Student: The target is a JAB domain-containing protein from a Candidatus Rokubacteria bacterium, possibly just one domain of it.

Target sequence: MILTAEEISAIREHAEADYPRECCGVVLTNGVERRLMRFRNSQDEMHRRDPAKFPRDATRAYYVDGADQRKMYDLMDKGFELSVIYHSHPDTDAYFSPTDKDQAAPPPTREPVWPGITYVVLSVRKGCAAECAAFRWADATGDFVEVHRAPAGGSGRV

Starting nanobody: QVQLQESGGGLVQPGGSLRLSCAASGSISGAIYVGWYRQDPGKGRELVALITRSGRIIYAGSVKGRFTISRDNAKNTVYLEMSSLKPEDTAVYYCNALLMININPHDDFWGQGTQVTVSS

Predicted complex (target, then binder):
């Protein structure tokens, strides 16, 4: 199980609320508790500040706000570990894009920033949460692979 | 903000050796990668060598077997040991690091460069 039914429901709400912008967040766990953190997407501010470095706006990218990252690291200092990183794709498929892969395993070395975690992508079409898919790094292929897919409107596990 | 400062460049005869050092103003122990690029005038920067957080090392084919990269995390320093130097190795050598292991892996950093000249 990658996400609980409650977490899936919250993430779908987050994705719909942020539409047409990408939403982003994480699930942390210490083996006993799970914490869902929904982040503010600061990509529009980054795009405005430095469009050469951040050529996409928030409809096509996400950037986690610094205060949210600090809160995440505070939990990690208390023994929580990153389990899931999620984001939404407004008006496109739930796939792990080249941009997503570059963030997760930056060139030229292509080493995963977070080994062993699961990336979840949720499609949001015309303001409605749709399919989602889960991806993990596969050492054997040196690439991310889809490990699970859930259809639109389903209460299925991810 | 981390600053990178190269040293150890200079003039050397073909077949000679040099050791480049890159001192970082802050920790590099968690860096996604650190290493060296080089640049001829009028050309883009070319990868020379990188060492990753896991210790994996990547060399450009043109320097493999002649150059050795290493790092000392306690000193926040990256080294490039260059041997069997050729005129083709003449370039400005730049230290480079991709720091910050977070959700937004980020901004690589560059030093100002150090000149290496291989000539008889």
């Amino acid at each position: 199980m990658i996400l609980t039914a409650e977490e899936i429901s919250a993430i779908r709400e987050h994705a719909e609320a942020d539409y047409p912008r990408e939403c982003c967040g994480v699930v942390l766990t210490n083996g006993v508790e799970r914490r869902l953190m929904r982040f503010r997407n600061s990509q529009d501010e980054m795009h405005r500040r430095d469009p050469a470095k951040f050529p996409r706006d928030a409809t096509r990218a996400y950037y986690v706000d610094g205060a949210d990252q600090r809160k995440m690291y505070d939990l990690m200092d208390k023994g929580f570990e990153l389990s899931v990183i999620y984001h939404s794709h407004p008006d496109t498929d739930a796939y792990f894009s080249p941009t997503d892969k570059d963030q997760a395993a930056p060139p030229p070395t292509r080493e995963p920033v977070w080994p062993g975690i699961t990336y979840v992508v949720l499609s949001v079409r015309k303001g409605c949460a749709a399919e989602c898919a889960a991806f993990r790094w596969a050492d054997a292929t040196g690439d991310f692979v889809e490990v699970h897919r859930a259809p639109a409107g389903g209460s299925g596990r991810v | 903000q981390v600053q990178l400062q190269e040293s150890g460049g200079g003039l050397v005869q073909p077949g000679g050796s040099l050791r480049l050092s890159c001192a970082a103003s802050g920790s590099i122990s968690g860096a996604i990668y650190v290493g060296w690029y080089r640049q001829d005038p009028g050309k883009g920067r070319e990868l020379v060598a990188l060492i990753t957080r896991s210790g994996r090392i990547i060399y450009a084919g043109s320097v493999k077997g002649r150059f050795t990269i290493s790092r000392d995390n306690a000193k926040n320093t990256v080294y490039l040991e260059m041997s069997s130097l050729k005129p083709e190795d003449t370039a400005v050598y730049y230290c480079n690091a991709l720091l910050m292991i977070n959700i937004n892996p980020h901004d690589d950093f560059w030093g100002q460069g150090t000149q290496v000249t291989v000539s008889s």

Where is the site?

Tutor: Mostly on loops. The nanobody's CDR1 and CDR2 meet the target's proline-rich stretch around Pro106 to Val113, while CDR3 reaches toward target Tyr63, Val64 and Gln69. Numbering is sequential along each chain, not an antibody scheme. All structures and binding effects here are computed, not measured.

Student: Binder Leu50 rests on target Pro108 and Thr109, Ile101's backbone hydrogen-bonds to target Tyr73, and Ile103 sits among target Phe39, Val64, Met72, Ile85 and Trp114. Would the nanobody bind better or worse after Leu50Met/Ile101Val/Ile103His?

Tutor: Far worse, by prediction, with no reliable pose. Polar histidine may suit that greasy pocket poorly, but any of the three mutations could contribute.

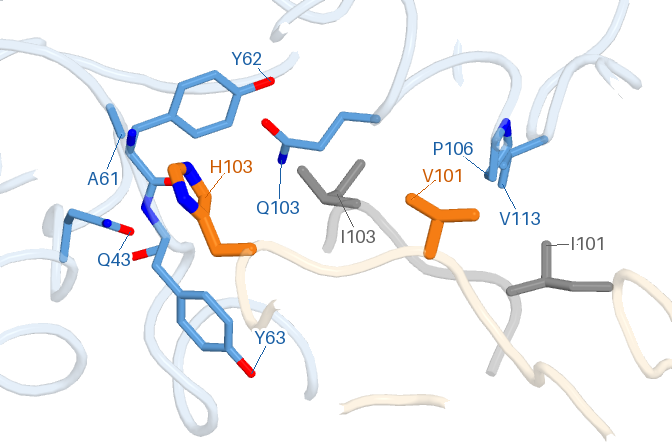
Ile103His and Ile101Val overlaid on the parent's pose, with old side chains gray, new ones orange and target residues, including Tyr62, Tyr63 and Gln103, blue. Here and below, any dashes link polar atoms that lie close in one sampled model; the discussion ignores those that don't recur across predictions.

Student: Binder Met100 has no steady target contact. Is Met100Arg likely to strengthen binding?

Tutor: No, it probably weakens it. Arginine only grazes target Tyr73, and target Pro108 trades contact with binder Tyr33 for Leu47. That shift may be the cost.

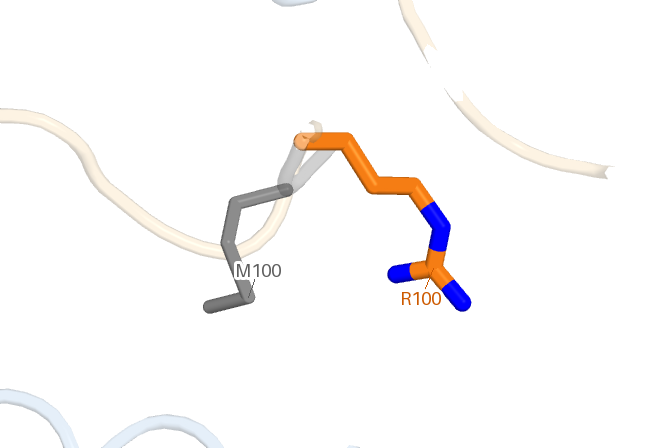
Met100Arg, with the parent overlaid on the new pose and no target residue near enough to draw.

Student: Binder Ser54 hydrogen-bonds to target Glu111, Ile58 touches target Thr109, and Ile103 occupies the pocket. Is complex formation favoured or disfavoured by Ser54Asn/Ile58Val/Ile103Val?

Tutor: Strongly disfavoured in the prediction, which finds no convincing pose. The shorter valines may leave gaps, though no mutation is isolated.

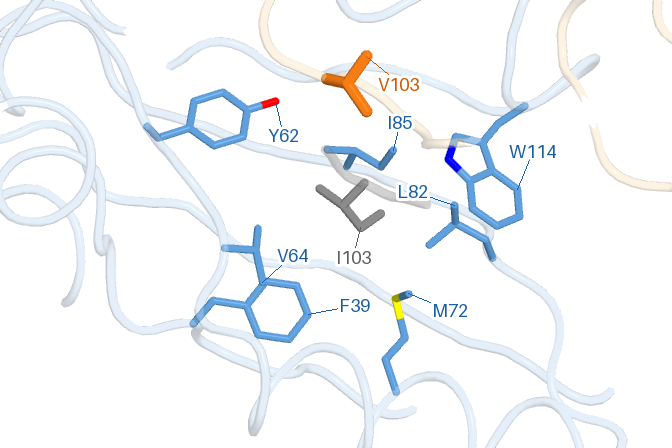
Ile103Val overlaid on the parent's pose, near target Phe39, Val64, Ile85 and Trp114.

Student: Binder Asp107 forms a salt bridge with target Lys53. Would binding be better or worse after Asp107Glu?

Tutor: Better, the prediction says, so this becomes the parent. Glutamate keeps the bridge and also lies against the lysine, while binder Ile103 gains a backbone hydrogen bond to target Gln103. The extra reach may let CDR3 settle more comfortably.

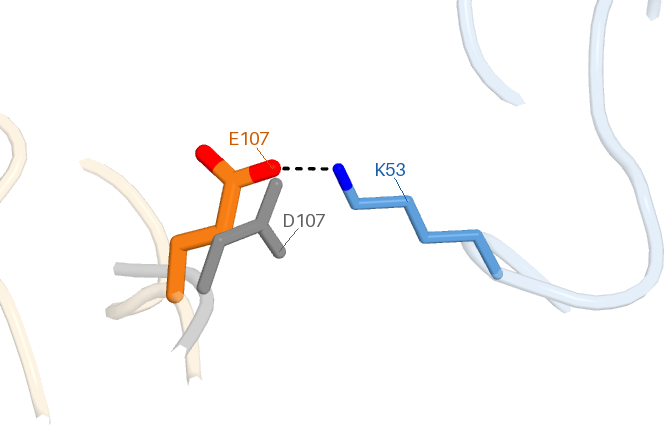
Asp107Glu beside target Lys53.

Student: Binder Tyr33 lies on target Pro108 and Thr109 and hydrogen-bonds to the Pro107 backbone. Is Tyr33Ser likely to strengthen binding?

Tutor: No, it probably weakens it greatly. Serine makes no lasting contact. Aromatic rings stack well on proline, and serine's hydroxyl presumably falls short of the target backbone.

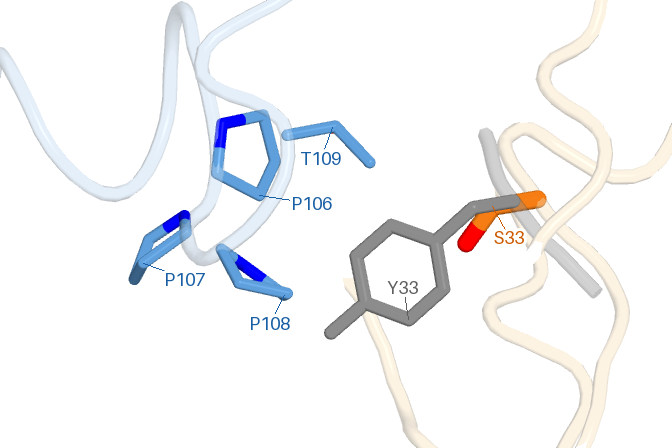
Tyr33Ser facing target Pro106 through Thr109.

Student: Is complex formation favoured by Tyr33Gly, at that same position?

Tutor: It is predicted to be heavily disfavoured, with no dependable pose. Glycine offers neither ring nor hydroxyl, suggesting again that this side chain is an anchor.

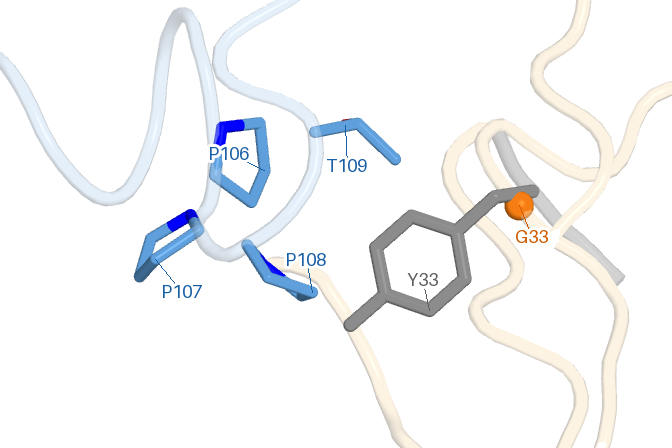
Tyr33Gly beside target Pro107, Pro108 and Thr109.

Student: Binder Ile101 now only brushes target Tyr63 and Gln69. Better or worse after Ile101Pro?

Tutor: Much worse, as modelled. Proline just grazes target Gln69, and binder Asn102, Asn104 and Pro105 lose contacts. Its rigid backbone probably distorts the loop here.

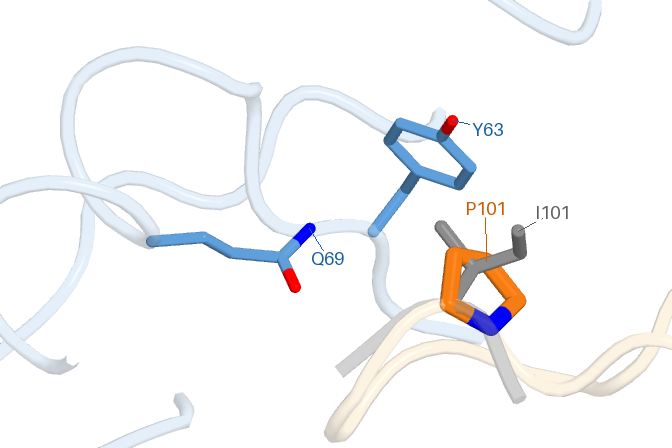
Ile101Pro near target Tyr63 and Gln69.

Student: Binder Leu98 touches target Pro106, Tyr33 lies on Pro108, and Ile103 is in the pocket. Is Tyr33Pro/Leu98Asp/Ile103Val likely to strengthen binding?

Tutor: No, it probably weakens it sharply, and no trustworthy pose emerges. Losing the tyrosine could be enough, so the other mutations can't be judged.

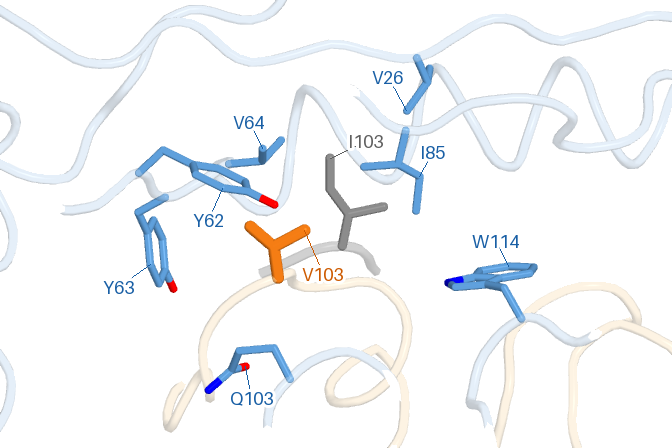
Ile103Val among target Val26, Val64, Ile85 and Trp114.

Student: Binder Ile58 now skims target Pro108 and Thr109. Asn104 lies against target Tyr63 and Val64, hydrogen-bonding to the Val64 backbone and to Gln103. Is complex formation favoured or disfavoured by Ile58Leu/Asn104Pro?

Tutor: Favoured, by prediction, and both mutations carry forward. Leucine settles onto target Pro108 and Thr109, proline meets target Tyr62 and Gln103, and binder Asn102 takes over the bond to Val64. Closer packing or a stiffer loop could explain it.

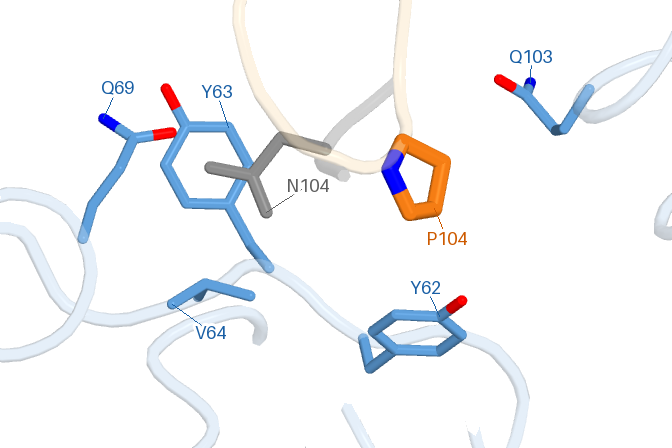
Asn104Pro among target Tyr62, Tyr63, Val64 and Gln103.

Student: Binder Thr52 and Ser54 both hydrogen-bond to target Glu111, and Thr52 also touches Thr109. Better or worse after Thr52Arg/Ser54Asn?

Tutor: The prediction is far worse, without a credible pose. Although arginine complements glutamate's charge, this spot may have room only for small hydroxyl side chains.

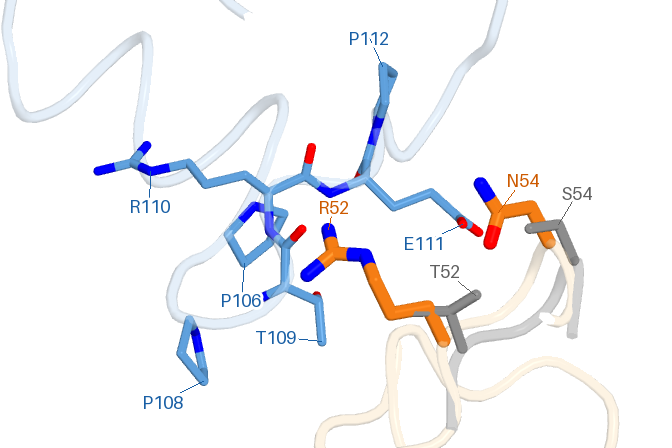
Thr52Arg/Ser54Asn overlaid on the parent's pose, near target Thr109 and Glu111.

Student: Binder Met100 now contacts target Val113 and Trp114. Asn102 hydrogen-bonds to target Val64 and Gln69, and it and Pro105 touch target Tyr63. Is Met100Thr/Asn102Tyr/Pro105Leu likely to strengthen binding?

Tutor: No, it probably weakens it. Leucine adds contact with target Phe54, but threonine hardly reaches Val113, and tyrosine lies on Tyr63 and Gln69 without asparagine's hydrogen bonds. Those losses may outweigh the gain.

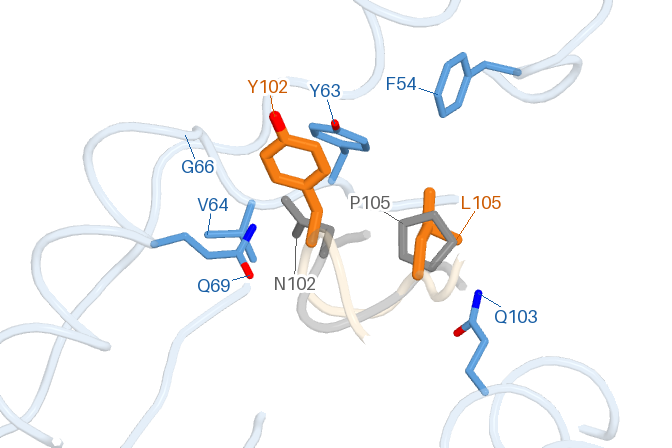
Asn102Tyr and Pro105Leu near target Phe54, Tyr63 and Gln69.

Student: Binder Arg53 hydrogen-bonds to the target's Val113 backbone, with Met100 and Asn102 as before. Is complex formation favoured by Arg53Tyr/Met100Ala/Asn102Tyr?

Tutor: It is expected to be strongly disfavoured. Tyr53 bonds to the target's Pro112 backbone instead, alanine scarcely touches Val113, and Tyr102 swings toward target Met72 and Tyr73. The salt bridge to target Lys53 also disappears, suggesting a displaced CDR3.

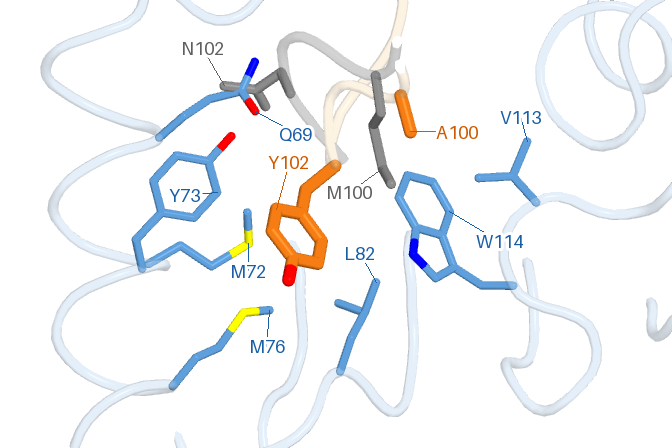
Asn102Tyr and Met100Ala near target Met72, Tyr73 and Trp114, with the parent overlaid on the new pose.

Student: Binder Val34 makes no consistent target contact. Better or worse after Val34Ile?

Tutor: Neither; predicted binding is similar, and the parent stays. Isoleucine doesn't engage the target either, which probably explains it.

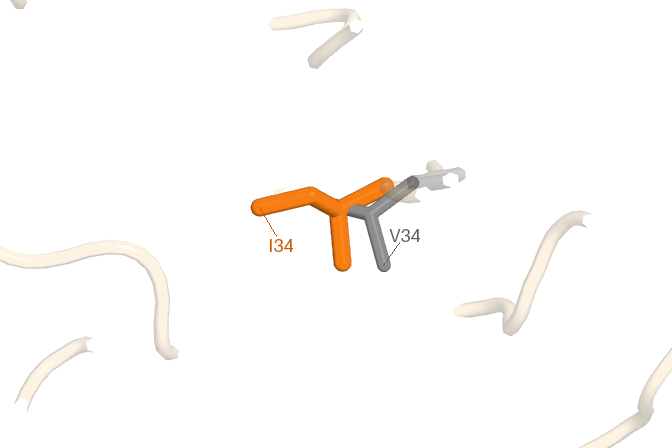
Val34Ile, with no target residue near enough to draw.

Student: Binder Met100 rests on target Val113 and Trp114, Ile101 has only glancing contacts, and Pro105 touches target Tyr63. Is Met100Arg/Ile101Gln/Pro105Phe likely to strengthen binding?

Tutor: Yes, likely, and this is the new parent. Arginine keeps methionine's contacts, glutamine's backbone hydrogen-bonds to target Gln69, and phenylalanine spreads across target Lys53, Phe54 and Tyr63. That aromatic packing is a plausible gain, though not isolated. Met100Arg alone fared worse on the starting design, so its setting or companions seem to matter.

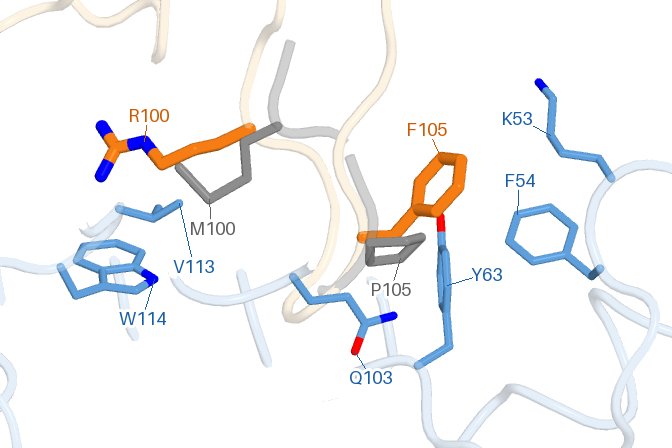
Pro105Phe and Met100Arg near target Lys53, Phe54, Tyr63, Val113 and Trp114.

Student: Binder Arg56 forms a salt bridge with target Glu111 and hydrogen-bonds to the Thr109 backbone. Asn102 hydrogen-bonds to target Tyr63 and Val64. Is complex formation favoured or disfavoured by Arg56Tyr/Asn102Leu?

Tutor: Greatly disfavoured, as computed. Tyrosine barely reaches its neighbours, and leucine merely rests on target Gln69. Both positions lose their polar bonds, the likely cost.

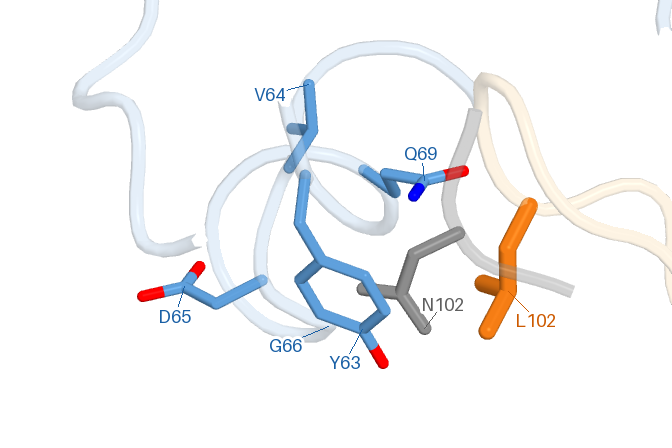
Asn102Leu near target Tyr63, Val64 and Gln69.

Student: Binder Tyr33 still holds target Pro107 through Thr109, and Gln101's backbone bonds to target Gln69. His106 touches target Val113 and hydrogen-bonds to the Gln103 backbone. Better or worse after Tyr33Thr/Gln101Ser/His106Gly?

Tutor: Worse, apparently, in the prediction. Serine preserves the backbone bond, but threonine retains only target Thr109 and glycine just brushes Val113. The two lost rings are the likelier causes.

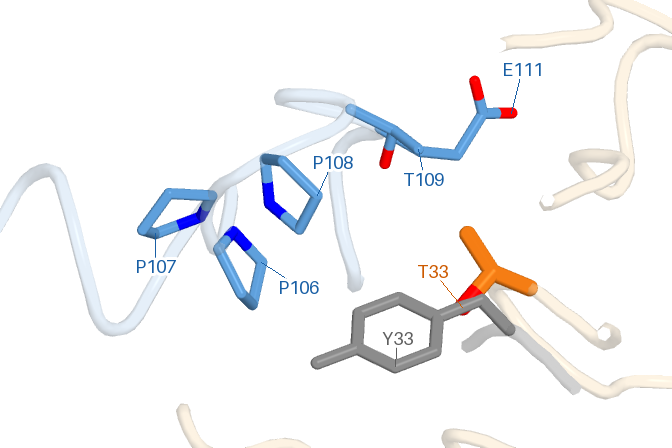
Tyr33Thr beside target Pro107, Pro108 and Thr109.

Student: Binder Ile103 nestles against target Val64, Met72, Ile85 and Trp114, with backbone hydrogen bonds to Val64 and Gln69. Is Ile103Trp likely to strengthen binding?

Tutor: No, it probably weakens it. Tryptophan keeps those bonds and adds target Val26, Phe39 and Leu82, but loses Trp114. The contacts alone don't explain the drop; the ring may be too bulky.

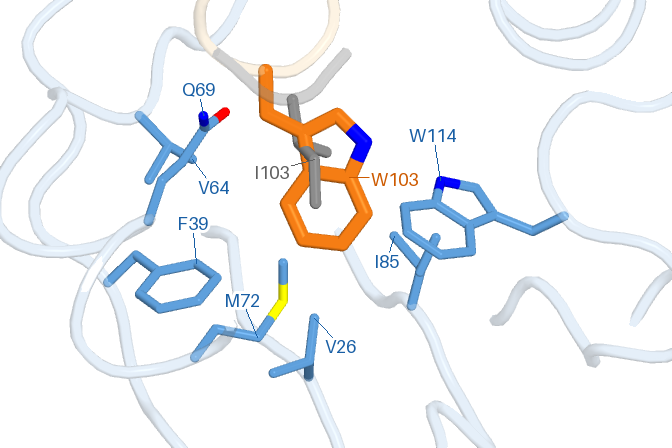
Ile103Trp among target Val26, Phe39, Val64, Met72, Ile85 and Trp114.

Student: Which design is best overall?

Tutor: The one carrying Ile58Leu/Met100Arg/Ile101Gln/Asn104Pro/Pro105Phe/Asp107Glu. It is predicted to bind far better than the start, with a confidently modelled interface.

Final nanobody: QVQLQESGGGLVQPGGSLRLSCAASGSISGAIYVGWYRQDPGKGRELVALITRSGRILYAGSVKGRFTISRDNAKNTVYLEMSSLKPEDTAVYYCNALLRQNIPFHEDFWGQGTQVTVSS

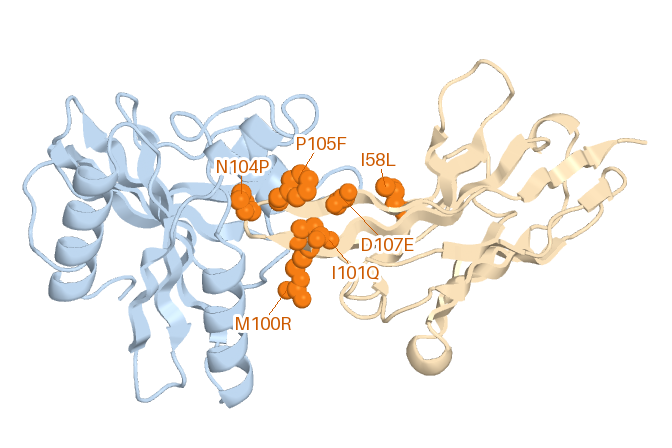
The final complex, target pale blue and binder pale orange, with side chains that differ from the start as orange spheres.

Student: What does this target want from a binder?

Tutor: Against its proline-rich loop, the predictions favour tyrosine at binder position 33, with leucines at 50 and 58. Around target Glu111, they favour keeping the hydroxyls of binder Thr52 and Ser54 and the charge of Arg56, though these were changed only in combinations.

In CDR3, they favour a medium-sized hydrophobic isoleucine at 103 for the pocket, and glutamate at 107 for target Lys53. With less certainty about each one's share, they also favour a long side chain at 100, hydrogen-bonding asparagine at 102, proline at 104, phenylalanine at 105 and histidine at 106.

They argue against shrinking binder Tyr33, proline at 101 and tryptophan at 103. Every variant that put histidine or valine at 103, or replaced Asn102, also fared worse in the predictions, though always alongside other mutations.